How can a binder grip a helical surface where positively charged arginines sit among leucines and alanines? Charged groups need polar partners or water, while nonpolar patches favor being covered. The target here is small ribosomal subunit protein bS20 from Planctomycetota, and the binder is a nanobody. Every structure and every conclusion about binding below comes from computational prediction, not measurement.

Target: MPNSNSATKRLRQNVTRRDRNRAVKSDLRTQLRKVHAAVAAGDVATAEAEFIVVAKKLDQAGSSKIMHRNTASRTKSRLQKAIKAVKQKAAQ

Starting nanobody: QVQLVETGGGLVQPGGSLKLSCAASGSTSGIDDMGWYRQAPGKQRELVATMTSGGGIRSEDSVKGRFTISRDNAKNTVYLQMNSLKPEDTAVYYCNALVEDDGWDFYWGQGTQVTVSS

Numbering runs sequentially along each chain, not by an antibody scheme. The site spans the target's helical stretches Arg29 to Ala40 and Thr71 to Ala82, plus Met67 in a loop. Each mutant is compared with the baseline, the best design so far. All changes are in the nanobody, in its CDR3 loop unless stated, and the residues they contact are the target's.

Q: The binder's Asp105 rests against the target's Arg78. If the baseline acquires D105Q, which way does predicted binding move?

A: Sharply upward, and D105Q is carried forward. Gln105 keeps the packing and adds a hydrogen bond to Arg78, as does the backbone of the binder's Trp104. The longer, neutral side chain probably reaches a geometry that aspartate misses despite its opposite charge.

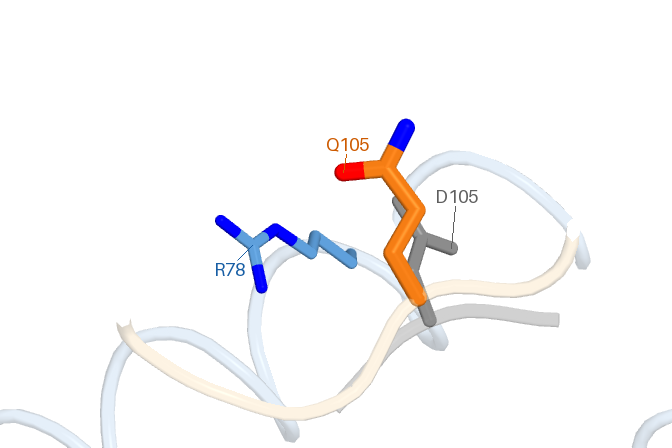
D105Q beside Arg78, with the old side chain gray, the new one orange and target residues blue. Dashes in these pictures mark polar contacts in a single prediction; the text goes by what most predictions agree on, which may be fewer bonds.

Q: Consider F106Y, where Phe106 packs against the target's Leu32, Arg33 and His36. Does it raise, lower or preserve predicted binding?

A: It lowers it greatly. Tyr106 keeps those neighbors, but Glu100 loses its salt bridge to Lys25 and Trp104 its backbone bond to Arg78. Accommodating the hydroxyl may disturb the loop in this pose.

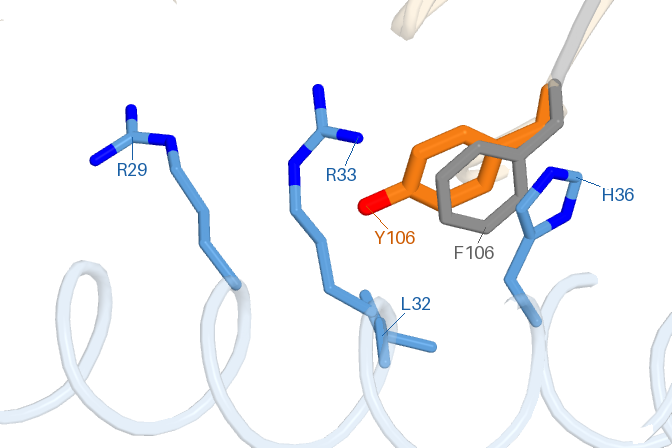
F106Y with the target's Arg29, Leu32, Arg33 and His36.

Q: Gly35 in CDR1 and Thr52 in CDR2 have no steady partners, while Phe106 lies on Leu32, Arg33 and His36. With G35D+T52E+F106L, is the nanobody expected to be worse at binding the target, or better?

A: Much worse, by prediction, with no reliable pose. Losing the ring or adding the acids could be responsible.

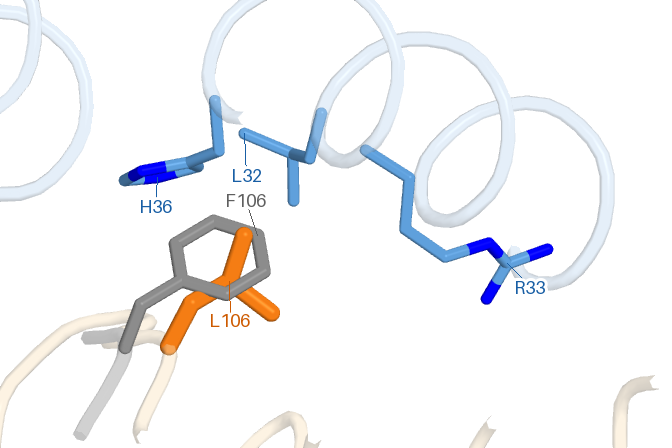
F106L with the target's Leu32, Arg33 and His36.

Q: Asp102 packs and forms a salt bridge with the target's Arg74, and its backbone bonds to Arg74 and Arg78. Where does D102G move predicted binding?

A: Downward. Gly102 keeps only the backbone bond to Arg74, and the links from Glu100 to Lys25 and from Trp104 to Arg78 disappear. This pose seems to rely on the acid as an anchor.

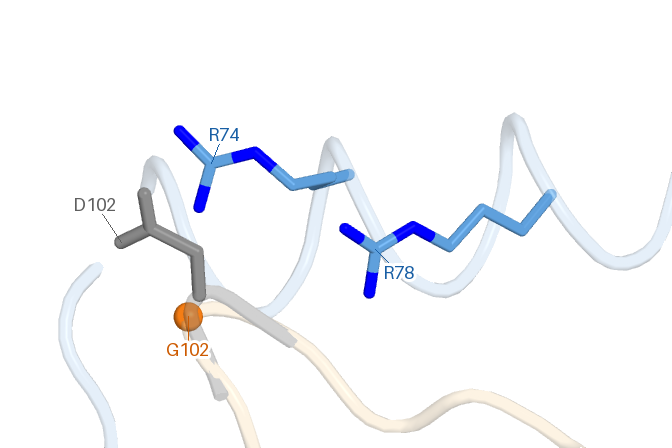
D102G with the target's Arg74 and Arg78.

Q: Consider D102G+W104Y+Q105I. Asp102 holds Arg74 and Arg78, and Gln105 bonds to Arg78. Trp104 covers Leu28, Leu32, Met67 and Thr75, with backbone bonds to Thr75 and Arg78. Is predicted binding raised, lowered or preserved?

A: Lowered greatly, in the model. Tyr104 keeps much of the packing but loses Leu28 and Arg78, while Gly102 and Ile105 only graze the target. The weakened hold on the arginines is a plausible cause.

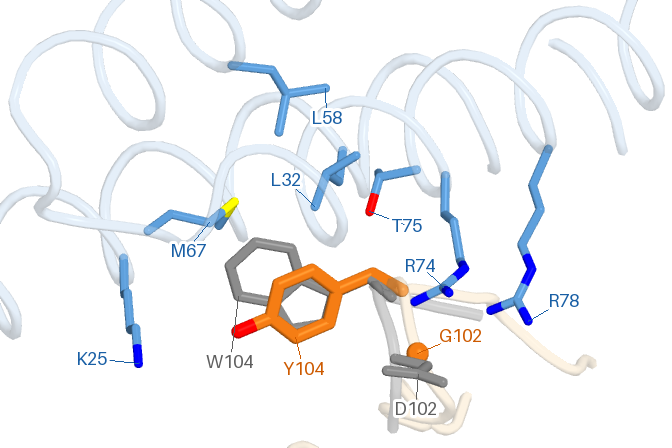
W104Y and D102G near the target's Leu32, Met67, Arg74, Thr75 and Arg78.

Q: Gln105 packs against and hydrogen-bonds to the target's Arg78. Does Q105I alone give a worse predicted binder or a better one?

A: Far worse, the prediction says, and no dependable pose emerges. Isoleucine cannot make that side-chain bond, and its branching near the backbone may fit the loop poorly.

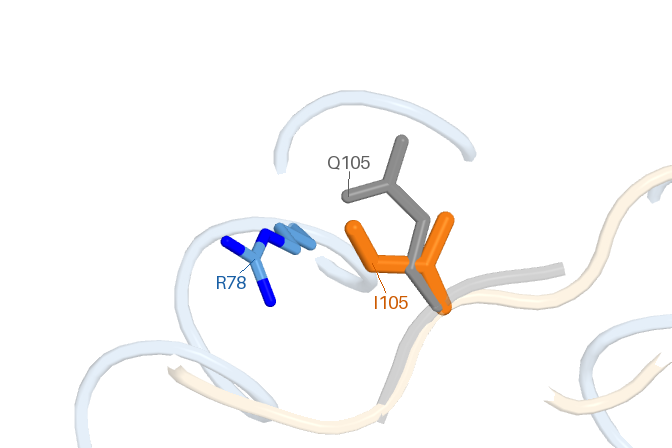
Q105I with the target's Arg78.

Q: The backbone of Gly103 bonds to the target's Arg78. If the baseline acquires G103N, which way does modelled binding go?

A: Steeply downward, by prediction. Asn103 packs on Arg74 and bonds through its backbone to Thr75, and Asp33 gains a salt bridge to Arg29. However, Asp102 loses its salt bridge to Arg74, and Asn96 its bond to His36. The added side chain may crowd out its neighbor.

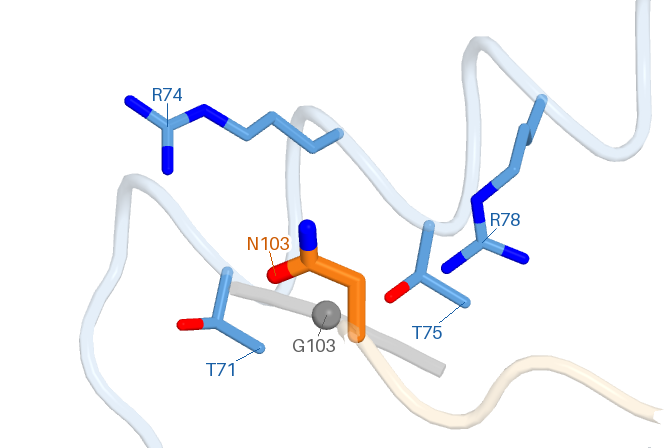
G103N with the target's Thr71, Arg74, Thr75 and Arg78.

Q: Consider D102G+W104P+F106Y. Asp102 engages Arg74 and Arg78; Trp104 contacts Leu28, Leu32, Met67, Thr75 and Arg78; Phe106 lies on Leu32, Arg33 and His36. Does predicted binding rise, fall or hold?

A: It rises, and all three changes enter the baseline. The pose shifts. Gly102 keeps a backbone bond to Arg74, Pro104 packs only on Leu32, and Tyr106 adds packing on Arg29 and a backbone bond to His36. The framework's Tyr37 and Trp108 now engage Arg33, replacing the salt bridge from the binder's Asp33.

D102G and F106Y each hurt the prediction alone, so context matters. Proline may reshape the loop to suit them, but W104P is never tested by itself.

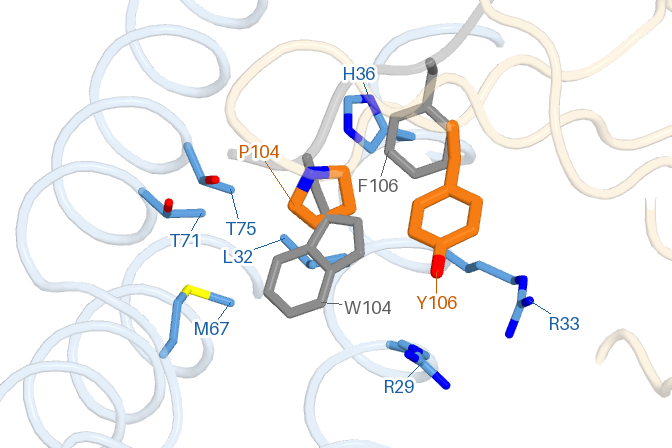
W104P and F106Y near the target's Arg29, Leu32, Arg33, His36 and Met67.

Q: Pro104 touches the target's Leu32. Would P104Y be expected to leave the nanobody worse at gripping the target, or better?

A: Much worse, as modelled. Tyr104 reaches Leu32, Met67 and Thr75, but the pose shifts again. The binder's Asp32 and Asp33 gain salt bridges, while Tyr37 and Asn96 let go of Arg33. Proline's compact, rigid ring probably supports the baseline's arrangement, which matters more than extra local contact.

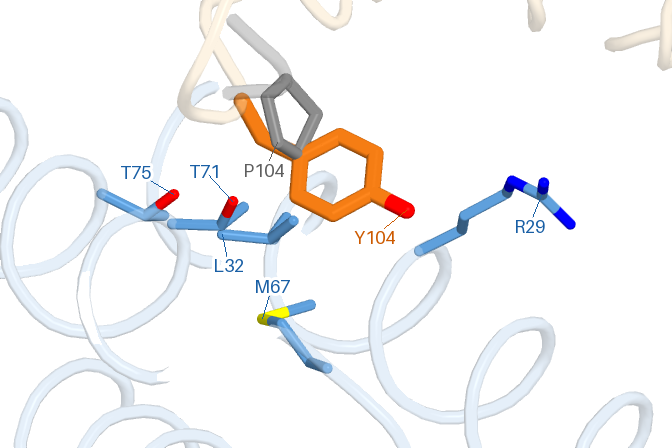
P104Y with the target's Arg29, Leu32, Met67, Thr71 and Thr75.

Q: Tyr106 covers the target's Arg29, Leu32, Arg33 and His36, with a backbone bond to His36. Which way does Y106H move predicted binding?

A: Far downward, with no trustworthy pose. Histidine's smaller, more polar ring likely covers this patch poorly.

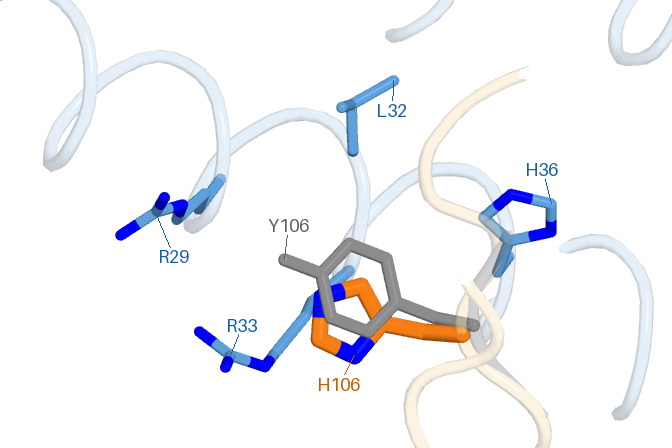
Y106H, placed on the baseline's pose, with the target's Arg29, Leu32, Arg33 and His36.

Q: Consider G102R+G103H+Y106P. Gly102 bonds to Arg74, Gly103 brushes the helix around Thr75, and Tyr106 covers the Leu32 patch. Is predicted binding raised, lowered or preserved?

A: Lowered heavily, and the complex has no settled arrangement. Possible causes include added positive charge near the target's arginines, the loss of flexible glycines and the missing aromatic ring.

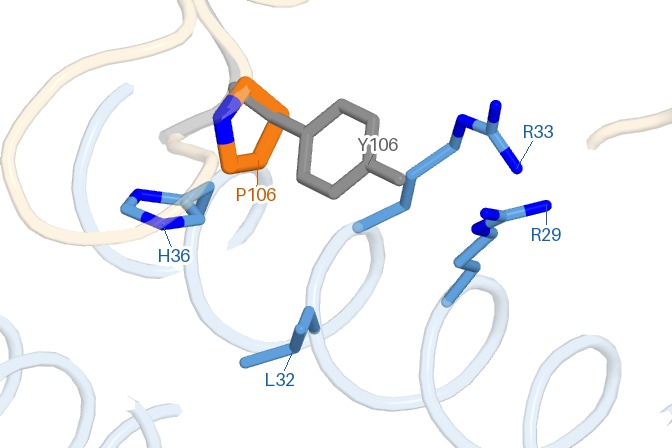
Y106P, placed on the baseline's pose, with the target's Arg29, Leu32, Arg33 and His36.

Q: Asn96 hydrogen-bonds to the target's Arg33. With N96E, does the nanobody come out as a worse predicted binder or a better one?

A: Better, by prediction, so N96E joins the baseline. Glu96 packs against Arg33 and forms a salt bridge with it, and Gln110 gains a bond to the backbone of Ala40. Glutamate's reach and negative charge appear well matched to this arginine.

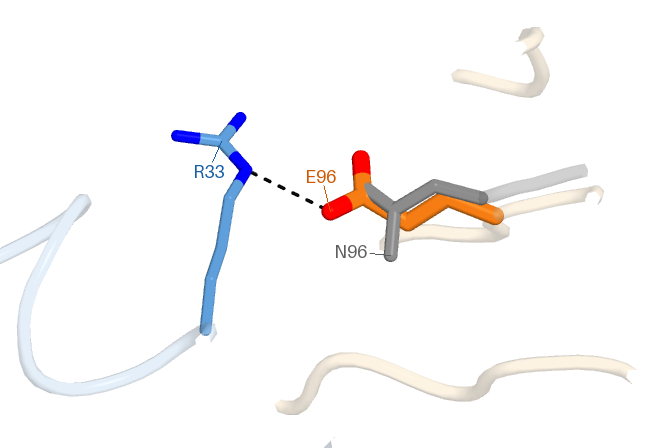
N96E with the target's Arg33.

Q: Gly103 grazes Thr71, Thr75 and Arg78, Gln105 rests on Arg78, and Tyr106 covers Leu32, Arg33 and His36. If the baseline acquires G103L+Q105H+Y106N, where does computed binding go?

A: Sharply down, in the model, with no reliable pose. Replacing the large ring with a small amide is one suspect, though the changes cannot be separated.

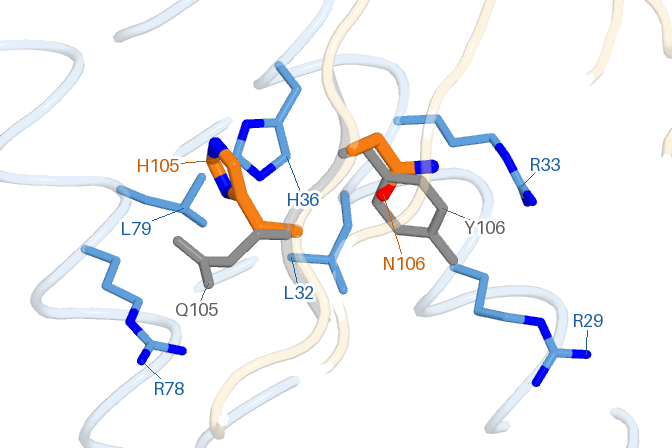
Y106N and Q105H, placed on the baseline's pose, near the target's Leu32, Arg33, His36 and Arg78.

Q: Consider E96Q+D101Q+G103Y. Glu96 pairs with Arg33, the backbone of Asp101 bonds to Arg78, and Gly103 lies close to Thr75. Does predicted binding rise, fall or hold?

A: It falls greatly, and no convincing pose is found. Removing acids opposite a basic surface and putting bulk in place of glycine could both contribute.

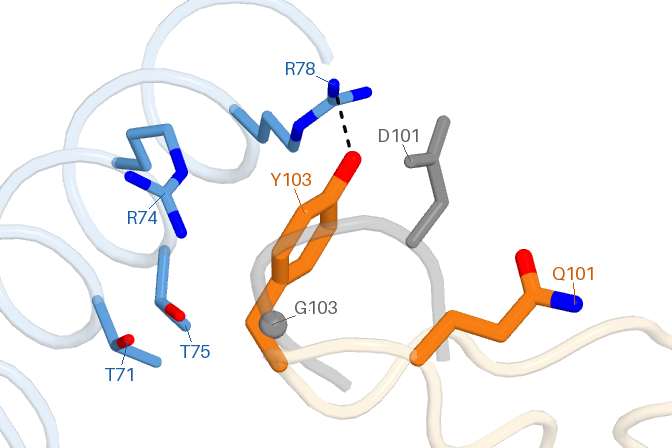
G103Y and D101Q with the target's Thr71, Arg74, Thr75 and Arg78.

Q: Tyr106 packs on the target's Leu32, Arg33 and His36 and bonds to His36 through its backbone. After Y106F, is the nanobody predicted to hold the target worse than the baseline does, or better?

A: Worse, the model suggests. Phe106 keeps these contacts and adds Arg29, which also pairs with Glu100. Yet Trp108 and Gln110 lose their bonds to the backbone of Arg33 and Ala40. In this pose tyrosine may help seat the framework, though no contact of its hydroxyl explains how.

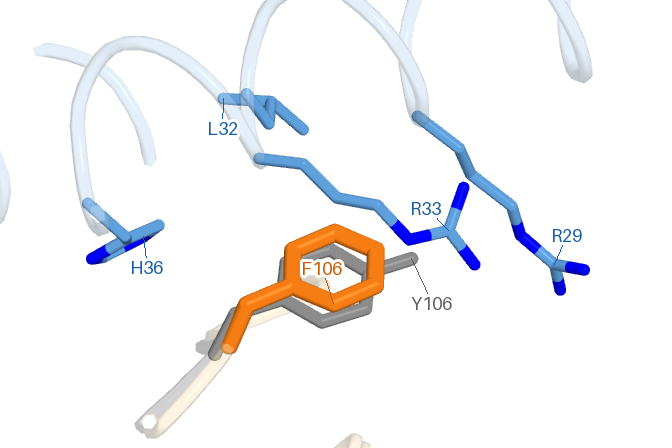
Y106F with the target's Arg29, Leu32, Arg33 and His36.

Q: Tyr106 sits against the same Leu32, Arg33 and His36. Which way does Y106K move predicted binding?

A: Strongly downward, leaving no dependable pose. Lysine gives up the flat ring and brings positive charge near Arg33, both probably unfavorable.

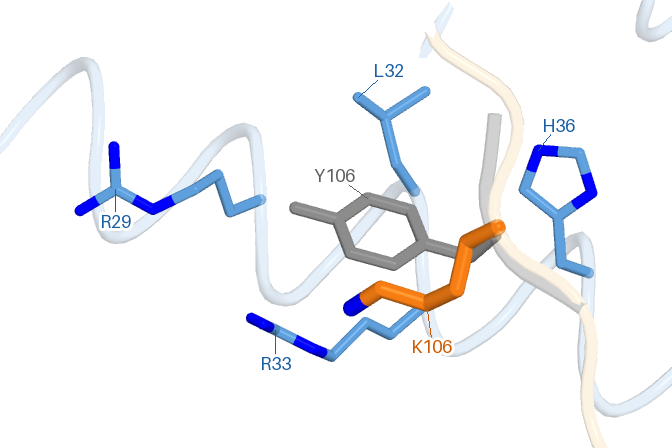
Y106K, placed on the baseline's pose, with the target's Arg29, Leu32, Arg33 and His36.

Q: Consider Y106V, again replacing the ring on Leu32, Arg33 and His36. Does it raise, lower or preserve predicted binding?

A: It lowers it greatly. Val106 touches the same residues but loses the backbone bond to His36, and Gln110 releases Ala40. New contacts elsewhere with Arg29 and Met67 do not compensate. Nonpolar character without a broad ring seems insufficient.

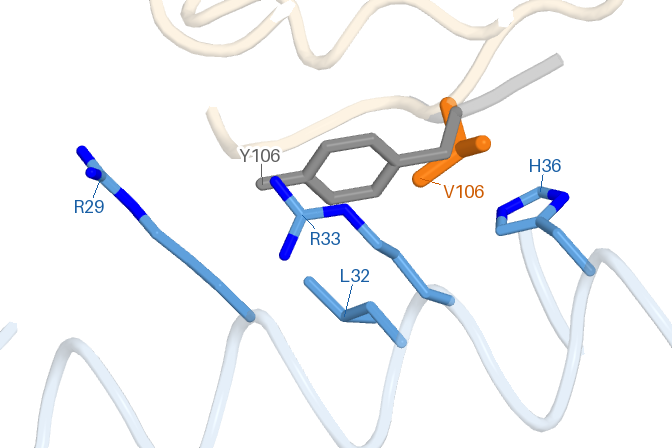
Y106V with the target's Arg29, Leu32, Arg33 and His36.

Q: Asp101 bonds to Arg78 through its backbone, Gly103 skims the same helix, and Tyr106 covers the Leu32 patch. Would D101E+G103Y+Y106H yield a worse modelled binder or a better one?

A: Far worse, by prediction, without a settled pose. Y106H alone has a similar effect in an earlier baseline, so little can be inferred about the other changes.

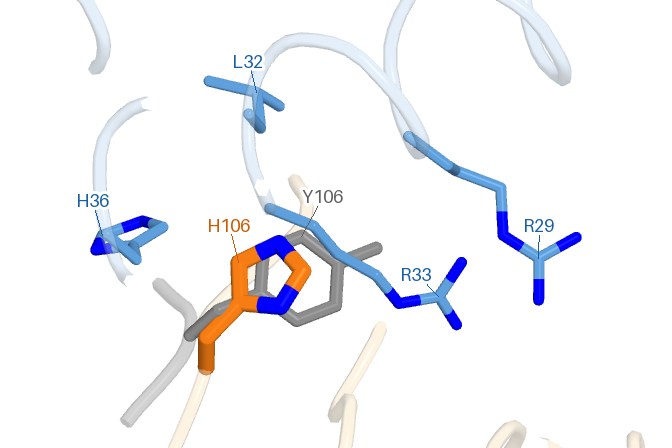
Y106H with the target's Arg29, Leu32, Arg33 and His36.

Q: Gln105 packs against the target's Arg78. If the baseline acquires Q105W, which way does predicted binding move?

A: Upward, and Q105W is kept. Trp105 packs on His36, Arg78, Leu79 and Ala82, spanning both helices. Glu100 gains a salt bridge to Arg29 and Pro104 reaches Arg29 and Met67, although the backbone bonds from Asp101 and Gly102 are lost. The broad indole probably covers surface that smaller side chains cannot reach.

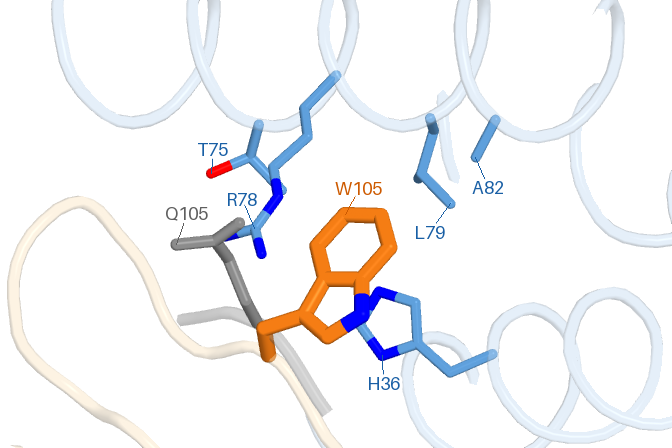
Q105W with the target's His36, Thr75, Arg78, Leu79 and Ala82.

The best design overall carries N96E+D102G+W104P+D105W+F106Y relative to the start. It is predicted to bind far better, with a confidently modelled interface.

Final nanobody: QVQLVETGGGLVQPGGSLKLSCAASGSTSGIDDMGWYRQAPGKQRELVATMTSGGGIRSEDSVKGRFTISRDNAKNTVYLQMNSLKPEDTAVYYCEALVEDGGPWYYWGQGTQVTVSS

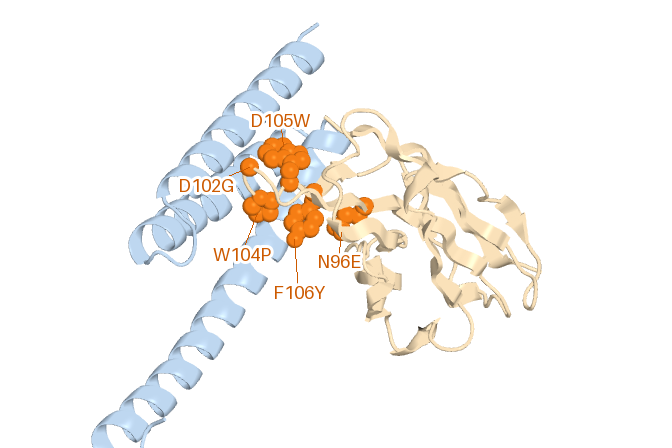
The final complex, with the target pale blue, the binder pale orange and side chains that differ from the start as orange spheres.

The predictions favor a binder that combines broad rings with well-placed acids. Tryptophan at binder position 105 spans the target's His36, Arg78, Leu79 and Ala82. Tyrosine at 106 covers Arg29, Leu32, Arg33 and His36, and is preferred to phenylalanine only in the shifted pose. Compact Pro104 meets Arg29, Leu32 and Met67. Glu96 and Glu100 pair with Arg33 and Arg29, Tyr107 bonds to Arg78, and the framework's Tyr37 and Trp108 close around Arg33.

The predictions disfavor smaller or positively charged side chains at 106, tyrosine at 104 and, in the earlier pose, isoleucine at 105. Glycine is the safest choice at 103, since every mutant replacing it ranks lower, though only asparagine is tested alone. Each preference should be rechecked whenever the pose shifts.